Side-chain replacements in an antibody Fv against a bacterial thioredoxin family protein

The target was a bacterial thioredoxin family protein: MSELSLNTLEELDEVLKQDKGVLLYFSTPQCNVCKVLRPKLMQLFEEHYPEIKRYYIDTTTAVELSAQHSVFTVPTILLFLDGKEFVRKSRNFSPAELISEIRRPWEIMHS

The starting Fv, with each chain numbered sequentially, was: VH: QVQLQQSGAELVRPGTSVKMSCKAAGYLFTFFNIGWIKQRPGHGLEWIGDINPRKGETNYNEKFKVKATLTADTSSVTAYMQLSSLTSEDSAIYYCTRENQFDLAYWGQGTLVTVSA VL: DIVMTQSPSSLAMSVGQKVTLSCKSSQSLLLEDFELNALAWYQQKPGQSPKMLVYFAEYRDSGVPDRFIGSGSGTDFTLTISSVQAEDLADYFCQQGLQKPFTFGAGTKLELK

Here is the predicted structure of the unmutated complex.
């Protein structure tokens, strides 16, 4: 699995300082959409953006982290580029559109 | 463990209203909609509507839009359905469900409503 | 509203036999962005609330025996019970979750001979 877990704001702050691209995947163990979408999304990011660090966040345990980022439903993804929130998608979103939306900003950061 | 505990059976007269409850436990109440399902013998399962407990936003099946009123109270972790202007057609078992956006994985035990003249 | 049509309406089987239940929708249930079909199957035993068996047409819910197999796509879906057990006596419903109002098939009653 090419993703790690985050539980605290301090952990997130450290990750955002160190990495140019960070994807946060907010979920719960009892979310069927989350269970099915998670491997599909992670595979797409591995194929298109392997350098973007990917983190799993269980909203039932990472309560403060989730609340501070206004995550009130699952699945929710947040993408940070250069430490700043660039994309936010909740529930019903297109993975293909997400991959496309990131391309130009990511290329600019690596030019 | 997700649990939905519904209020007890109701025996009521035509033309009155009834309000039933669905107390949730074992998950983040505000993260998922609570749906309501009607079941009568011979009529299968009918989705009445759902509510987003965080914002109070509702979706109603048009068939039930005048009949049913859905509310939720985050402080008591409870969803409610009120049925108005009861007739014999409203005699049924009513289930609450916690929705997983596209499916109904978790169901309460049901509340039997009997409308008797 | 999406109309869900189940067949047969009832079926009598012996323990160990293979059962196939049909569910057809009036329009495609495909969530194109996810390549998943918004179709669930439920079992309801007498005096009990429905229990989900399958979601997204083919994924078994936790704790559901391997003999329950969901399949299909688009508008045509099946639930197969590969070897019926005595405890499988129940009503079976399909449900579309593509759009609200969510709608159910009329059900299939499975009886033992």
């Amino acid at each position: 699995m090419s993703e790690l877990s985050l539980n605290t704001l301090e952990e997130l702050d450290e990750v955002l300082k160190q990495d140019k691209g960070v994807l946060l995947y907010f979920s719960t163990p009892q979310c069927n959409v989350c269970k099915v979408l998670r491997p599909k999304l992670m595979q797409l990011f591995e194929e298109h953006y392997p350098e973007i660090k990917r983190y799993y966040i269980d909203t039932t345990t990472a309560v403060e982290l989730s609340a501070q980022h206004s995550v009130f439903t699952v699945p929710t993804i947040l993408l940070f580029l250069d430490g700043k929130e660039f994309v936010r998608k909740s529930r019903n979103f297109s993975p293909a559109e997400l991959i496309s939306e990131i391309r130009r900003p990511w290329e600019i950061m690596h030019s | 463990q997700v649990q939905l505990q519904q209020s007890g059976a109701e025996l009521v007269r035509p033309g009155t209203s009834v309000k039933m409850s669905c107390k949730a436990a074992g998950y983040l109440f505000t993260f998922f909609n609570i749906g309501w399902i009607k079941q009568r013998p011979g009529h299968g399962l009918e989705w009445i509507g759902d509510i987003n407990p965080r914002k109070g936003e509702t979706n109603y099946n048009e068939k039930f839009k005048v009949k049913a009123t859905l509310t939720a109270d985050t402080s008591s972790v409870t969803a409610y359905m009120q049925l108005s202007s009861l007739t014999s057609e409203d005699s049924a078992i009513y289930y609450c469900t916690r929705e997983n956006q596209f499916d109904l994985a978790y169901w309460g035990q049901g509340t039997l409503v009997t409308v008797s003249a | 509203d999406i109309v869900m049509t189940q067949s047969p309406s009832s079926l009598a089987m012996s323990v160990g036999q293979k059962v196939t239940l049909s569910c057809k929708s009036s329009q495609s249930l495909l969530l194109e962005d996810f390549e998943l079909n918004a179709l669930a199957w439920y079992q309801q035993k007498p005096g009990q609330s429905p229990k989900m068996l399958v979601y997204f047409a083919e994924y078994r819910d936790s704790g559901v025996p391997d003999r329950f197999i969901g399949s299909g796509s688009g508008t045509d879906f099946t639930l197969t019970i590969s070897s019926v057990q005595a405890e499988d006596l129940a009503d079976y419903f399909c449900q579309q979750g593509l759009q609200k109002p969510f709608t159910f098939g009329a059900g299939t009653k499975l009886e033992l001979k």

All structures and effects described here came from computation, and none was measured by experiment.

The first candidate replaced R with Y at heavy position 54 and N with H at heavy position 100. The predicted outcome was a less stable complex. Heavy Y54 lay against target F72, as the arginine had. Heavy H100 left target N32, resting on C31 and hydrogen bonding to the backbone of Q30. That new bond did not make the pair favorable, and the starting design was kept.

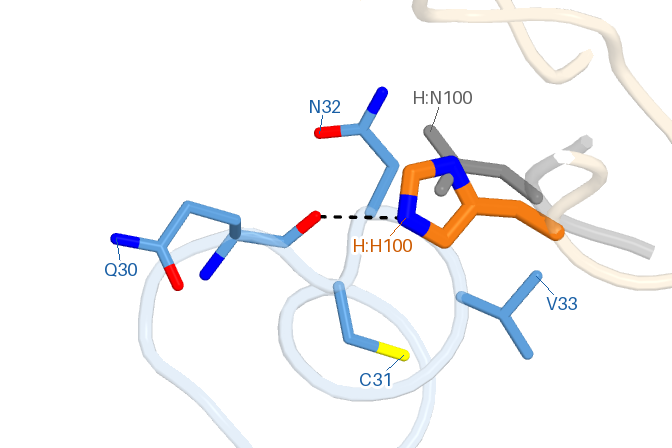
N to H at heavy position 100 beside target Q30, C31, N32 and V33, with the old side chain gray, the new one orange and target residues blue. In every panel, a dashed line is a polar contact in that particular model; some don't hold up in repeat predictions, and the text doesn't count them.

The next candidate replaced F with W at heavy position 32, in CDR-H1. In a word, the prediction was better. Both rings packed against target C31 and V74, so the larger indole probably covered the same nonpolar patch more fully. This became the best design so far.

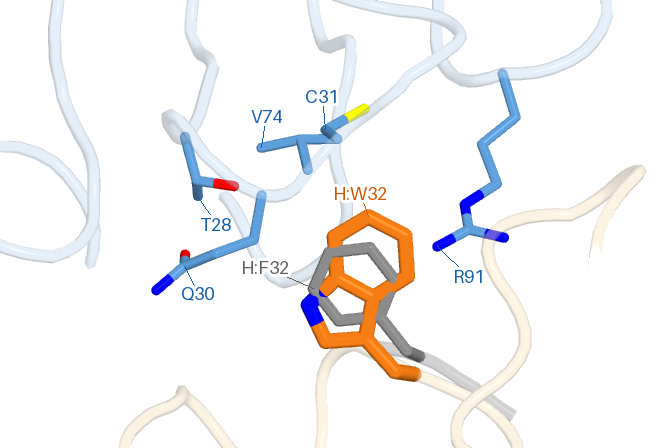
F to W at heavy position 32, with target T28, Q30, C31, V74 and R91.

When D to N at light position 33 was applied, predicted binding went up. This CDR-L1 residue stayed against target F93 and S94 and added a hydrogen bond to target N92, while heavy Q101 lost its own bond to that residue. Light F34 also came into contact with target N92. An amide can donate a hydrogen bond and costs less to bury than a carboxylate, which may explain the gain. The replacement was carried forward.

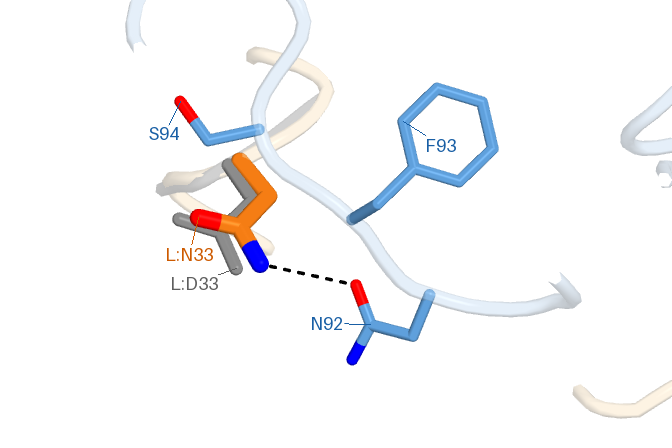
D to N at light position 33, with target N92, F93 and S94.

Combining L to Y at heavy position 28 with N to F at light position 33 greatly destabilized the modelled complex. Heavy Y28 kept the contacts with target T59 and T60 and added a hydrogen bond to the T59 backbone. Light F33 retained only target S94, losing F93 and the bond to N92, which returned to heavy Q101. A bulky ring may have suited this site poorly, although the two effects could not be separated. Neither replacement was kept.

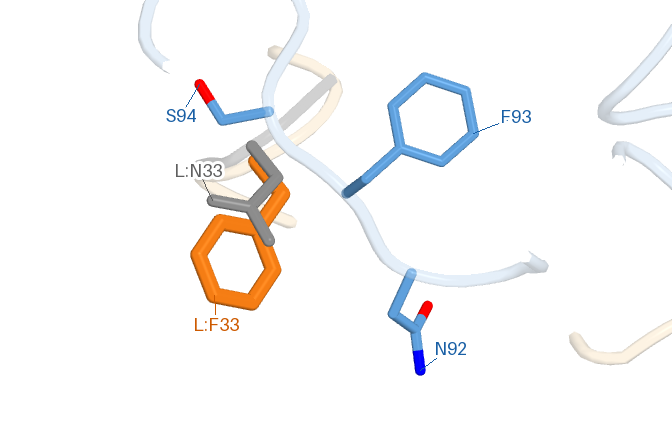
N to F at light position 33, with target N92, F93 and S94.

Another candidate carried G to H at heavy position 26 and Y to K at light position 55. The prediction was far worse. In the best design so far, the backbone of heavy G26 hydrogen bonded to target Q30, and light Y55, a framework residue, lay against target N32. The candidate could not be placed reliably on the target, so its contacts offered no explanation, and it was discarded.

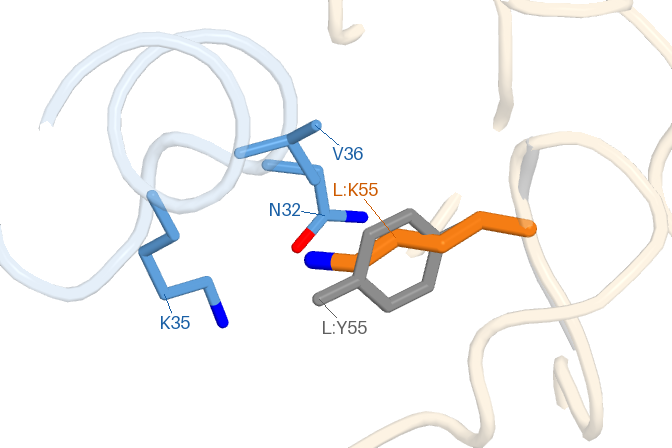
Y to K at light position 55, overlaid on the earlier design's pose, with target N32, K35 and V36.

With Q to G at heavy position 101, binding was expected to go down. The glutamine, in CDR-H3, had packed against target R91, which glycine hardly reached. Removing the side chain probably gave up useful contact surface and may also have loosened the loop. Glutamine was retained.

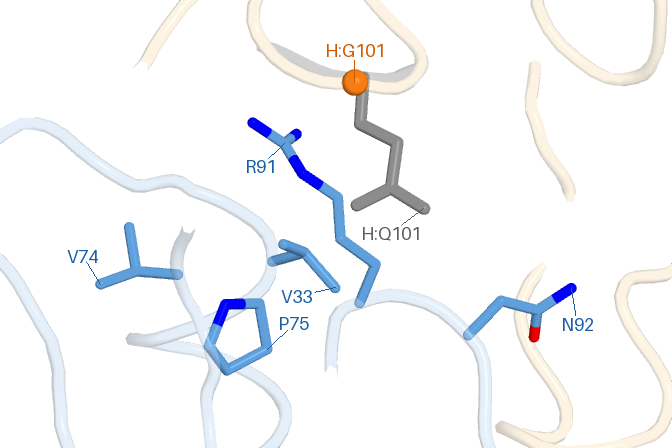
Q to G at heavy position 101, with target V33, V74, P75, R91 and N92.

The computed outcome of Y to Q at heavy position 27 was a less stable complex. The tyrosine had no consistent contact with the target, and the glutamine only grazed target T60. Elsewhere, heavy N100 gained a bond to the backbone of target Q30, but heavy V2 lost target Q30 and heavy F31 lost target V71. The ring may therefore have supported the shape of CDR-H1, and it stayed.

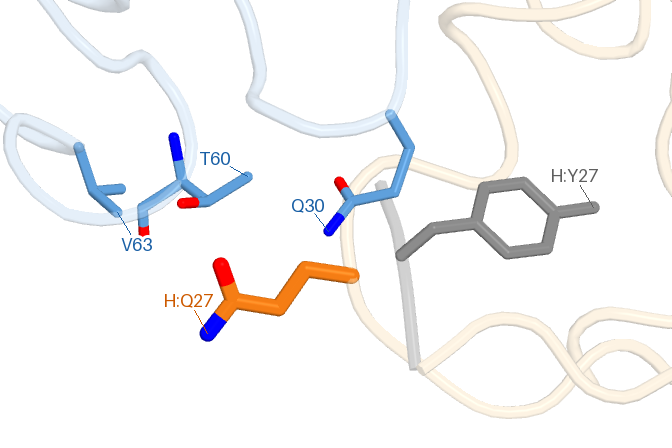
Y to Q at heavy position 27, with target Q30, T60 and V63.

L to I at heavy position 28 was then paired with L to F at light position 36. The prediction, in short, was worse. Heavy I28 met the same target residues as leucine, T59 and T60. Light F36 kept target V36 and extended to K40, which also bonded to the backbone of light F34. These added contacts did not explain the decline, and both leucines were kept.

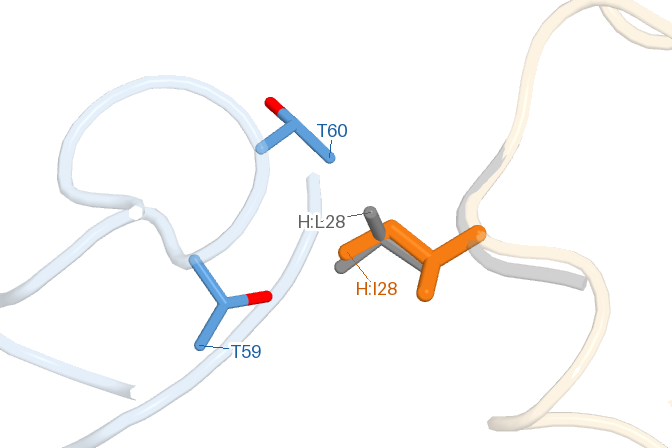
L to I at heavy position 28, with target T59 and T60.

Applying L to Y at heavy position 28 together with F to I at light position 56 lowered predicted binding. This time heavy Y28 lay against target T60 and V63, leaving T59, and heavy F31 lost target V71. Light I56, in CDR-L2, preserved the contacts with target V33 and V36. The tyrosine may have disturbed the seating of CDR-H1, but it was not tested alone. The pair was dropped.

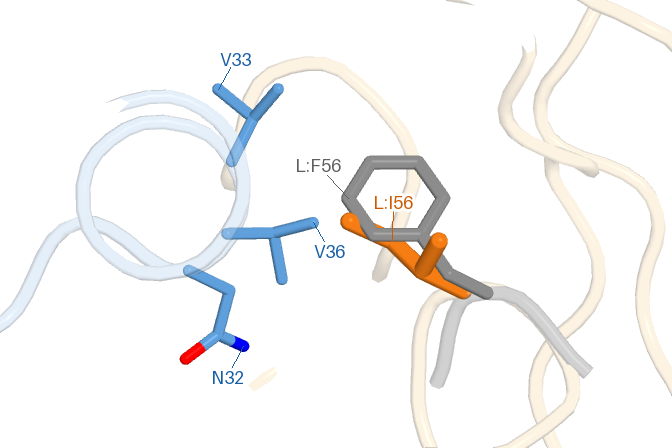
F to I at light position 56, with target N32, V33 and V36.

The next candidate combined N to T at heavy position 100 with Y to D at light position 59, and its predicted complex was much less stable. Heavy N100 had only brushed target Q30, C31 and N32, while light Y59 had covered target V36. No dependable arrangement emerged for the candidate. Putting a charge in place of a ring beside a valine could plausibly be costly, but there were no contacts to confirm this. The best design so far stood.

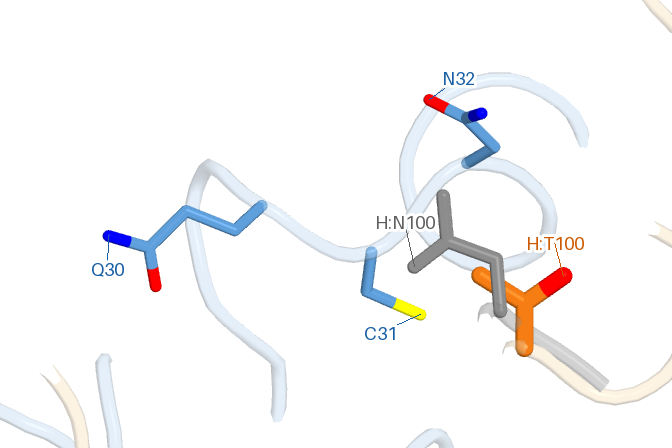
N to T at heavy position 100, overlaid on the earlier design's pose, with target Q30, C31 and N32.

For Y to S at light position 55, the prediction came out far worse. Serine scarcely reached target N32, against which the tyrosine had rested. Heavy D103 and light F56 picked up packing contacts with that residue, while heavy F31 lost target V71. The neighbors apparently could not substitute for a large ring at the start of this target helix, and tyrosine was retained.

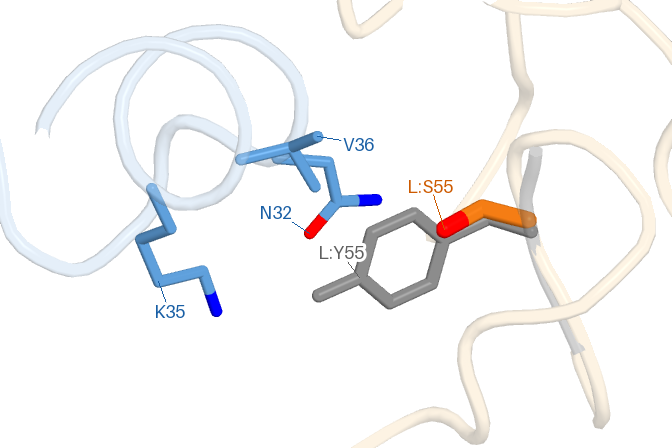
Y to S at light position 55, with target N32, K35 and V36.

When G to S at heavy position 26 and N to R at heavy position 100 were applied, predicted binding fell sharply. Both original residues had been next to target Q30, and the candidate had no reliable placement. Glycine allows backbone shapes that other residues resist, and arginine needs considerable room, so either replacement might have been responsible. Neither was adopted.

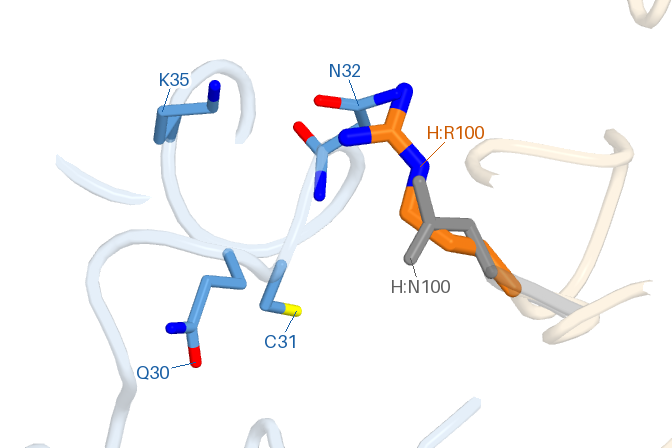
N to R at heavy position 100, overlaid on the earlier design's pose, with target Q30, C31, N32 and K35.

R to Y at heavy position 54, now paired with Y to L at light position 59, was predicted to destabilize the complex. Heavy Y54, in CDR-H2, again preserved the contact with target F72. Light L59 made only marginal contact with target V36, and heavy F31 and Y106 lost target V71 and Q30, respectively. Thinner packing may have contributed, and the candidate was set aside.

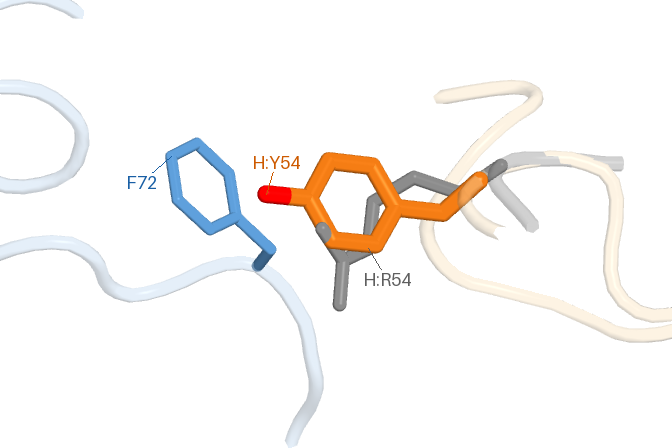
R to Y at heavy position 54, with target F72.

A further candidate changed L to R at heavy position 28 and F to L at heavy position 31. Put in one word, the prediction was worse. Heavy R28 kept target T60 and traded packing on T59 for a hydrogen bond to its backbone. Heavy F31 had spanned target T59, V71, F72, T73 and V74, whereas leucine reached only F72 and T73. That shrinking footprint was a likely contributor, and neither replacement was kept.

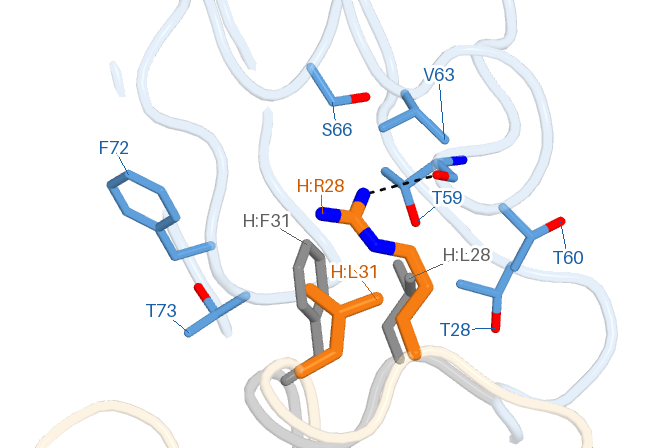
F to L at heavy position 31 and L to R at heavy position 28, with target T28, T59, T60, V63, S66, F72 and T73.

With N to D at heavy position 100 and F to L at light position 34, predicted binding rose. Where asparagine had made only glancing contact, heavy D100 packed against target C31 and N32 and hydrogen bonded to both the backbone and side chain of N32. The start of a helix exposes backbone NH groups, which often suit a short carboxylate. Light L34 kept target N92 but gave up V33 and L37. Heavy Q101 and F102 gained target V33 and N92, respectively, while light N33 lost its bond to target N92. Both replacements were carried forward, with their separate contributions unknown.

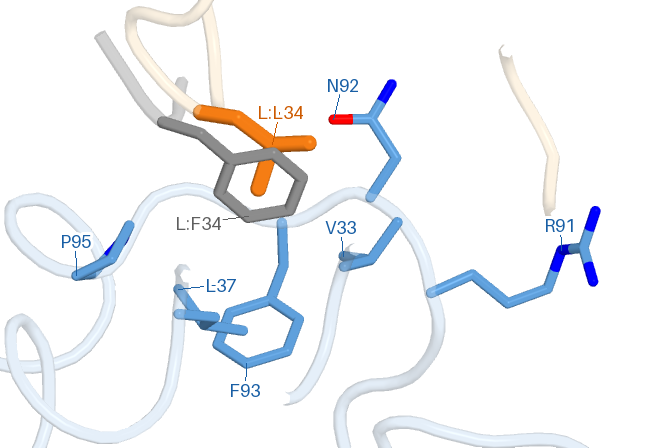
F to L at light position 34, with target V33, L37, R91, N92, F93 and P95.

The predicted outcome of D to S at heavy position 103 with F to L at light position 56 was a more stable complex. Serine gave up the aspartate's hydrogen bond to target N32, and light L56 kept target V36 but lost V33. Heavy D100 lost target C31 and the bond to the N32 side chain but gained one to the V33 backbone, and light Y55 reached target V36. Removing a nearby negative charge may have helped heavy D100 settle against the helix, although neither replacement was isolated. Both were kept.

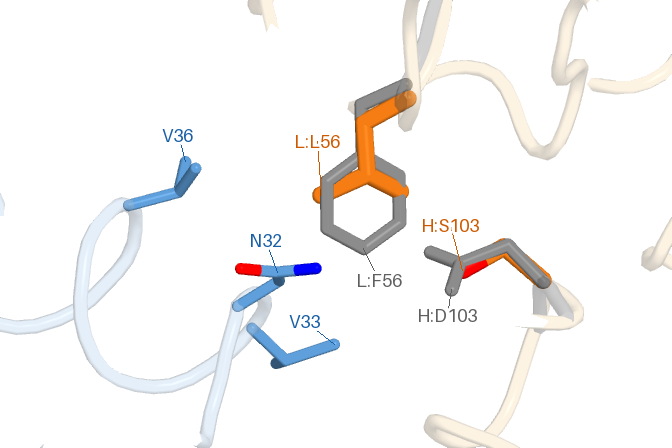
F to L at light position 56 and D to S at heavy position 103, with target N32, V33 and V36.

This candidate was the best overall, with a confidently modelled interface and far better predicted binding than the start. It carried heavy W32, D100 and S103 and light N33, L34 and L56: VH: QVQLQQSGAELVRPGTSVKMSCKAAGYLFTFWNIGWIKQRPGHGLEWIGDINPRKGETNYNEKFKVKATLTADTSSVTAYMQLSSLTSEDSAIYYCTREDQFSLAYWGQGTLVTVSA VL: DIVMTQSPSSLAMSVGQKVTLSCKSSQSLLLENLELNALAWYQQKPGQSPKMLVYLAEYRDSGVPDRFIGSGSGTDFTLTISSVQAEDLADYFCQQGLQKPFTFGAGTKLELK

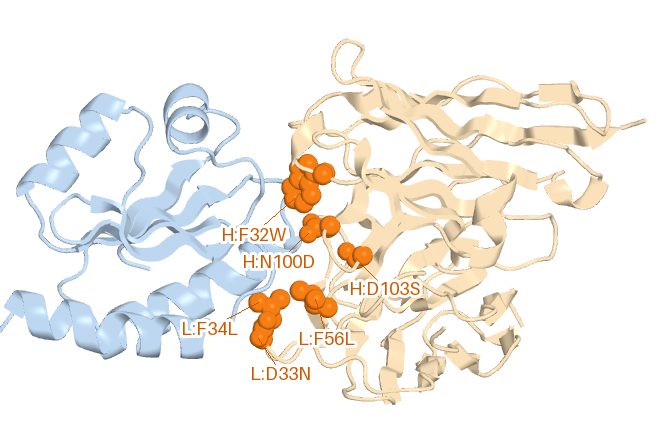
The whole final complex, with the target pale blue, the binder pale orange and side chains differing from the start as orange spheres.

The predictions favored large aromatic side chains in CDR-H1, with heavy W32 over target C31 and V74 and heavy F31 across T59 and V71 to V74. Along the target helix, they favored the ring of light Y55 against N32 and V36, with light L36, L56 and Y59 also covering V36. Polar sites appeared to suit compact partners: heavy D100 at the backbone of target N32 and V33, and light N33 beside target N92 to S94. Heavy R98 bonded to the backbone of target Q30, and heavy Q101 supplied a side chain against target R91.

The predictions argued against shortening light Y55 or heavy Q101, and against replacing heavy Y27 with glutamine despite its lack of steady contact. More tentatively, since they changed only in pairs, heavy G26, L28 and R54 and light Y59 were best left alone, and bulk was best avoided at heavy position 100 and light position 33. An added hydrogen bond or contact was not enough by itself to make a candidate better in the predictions.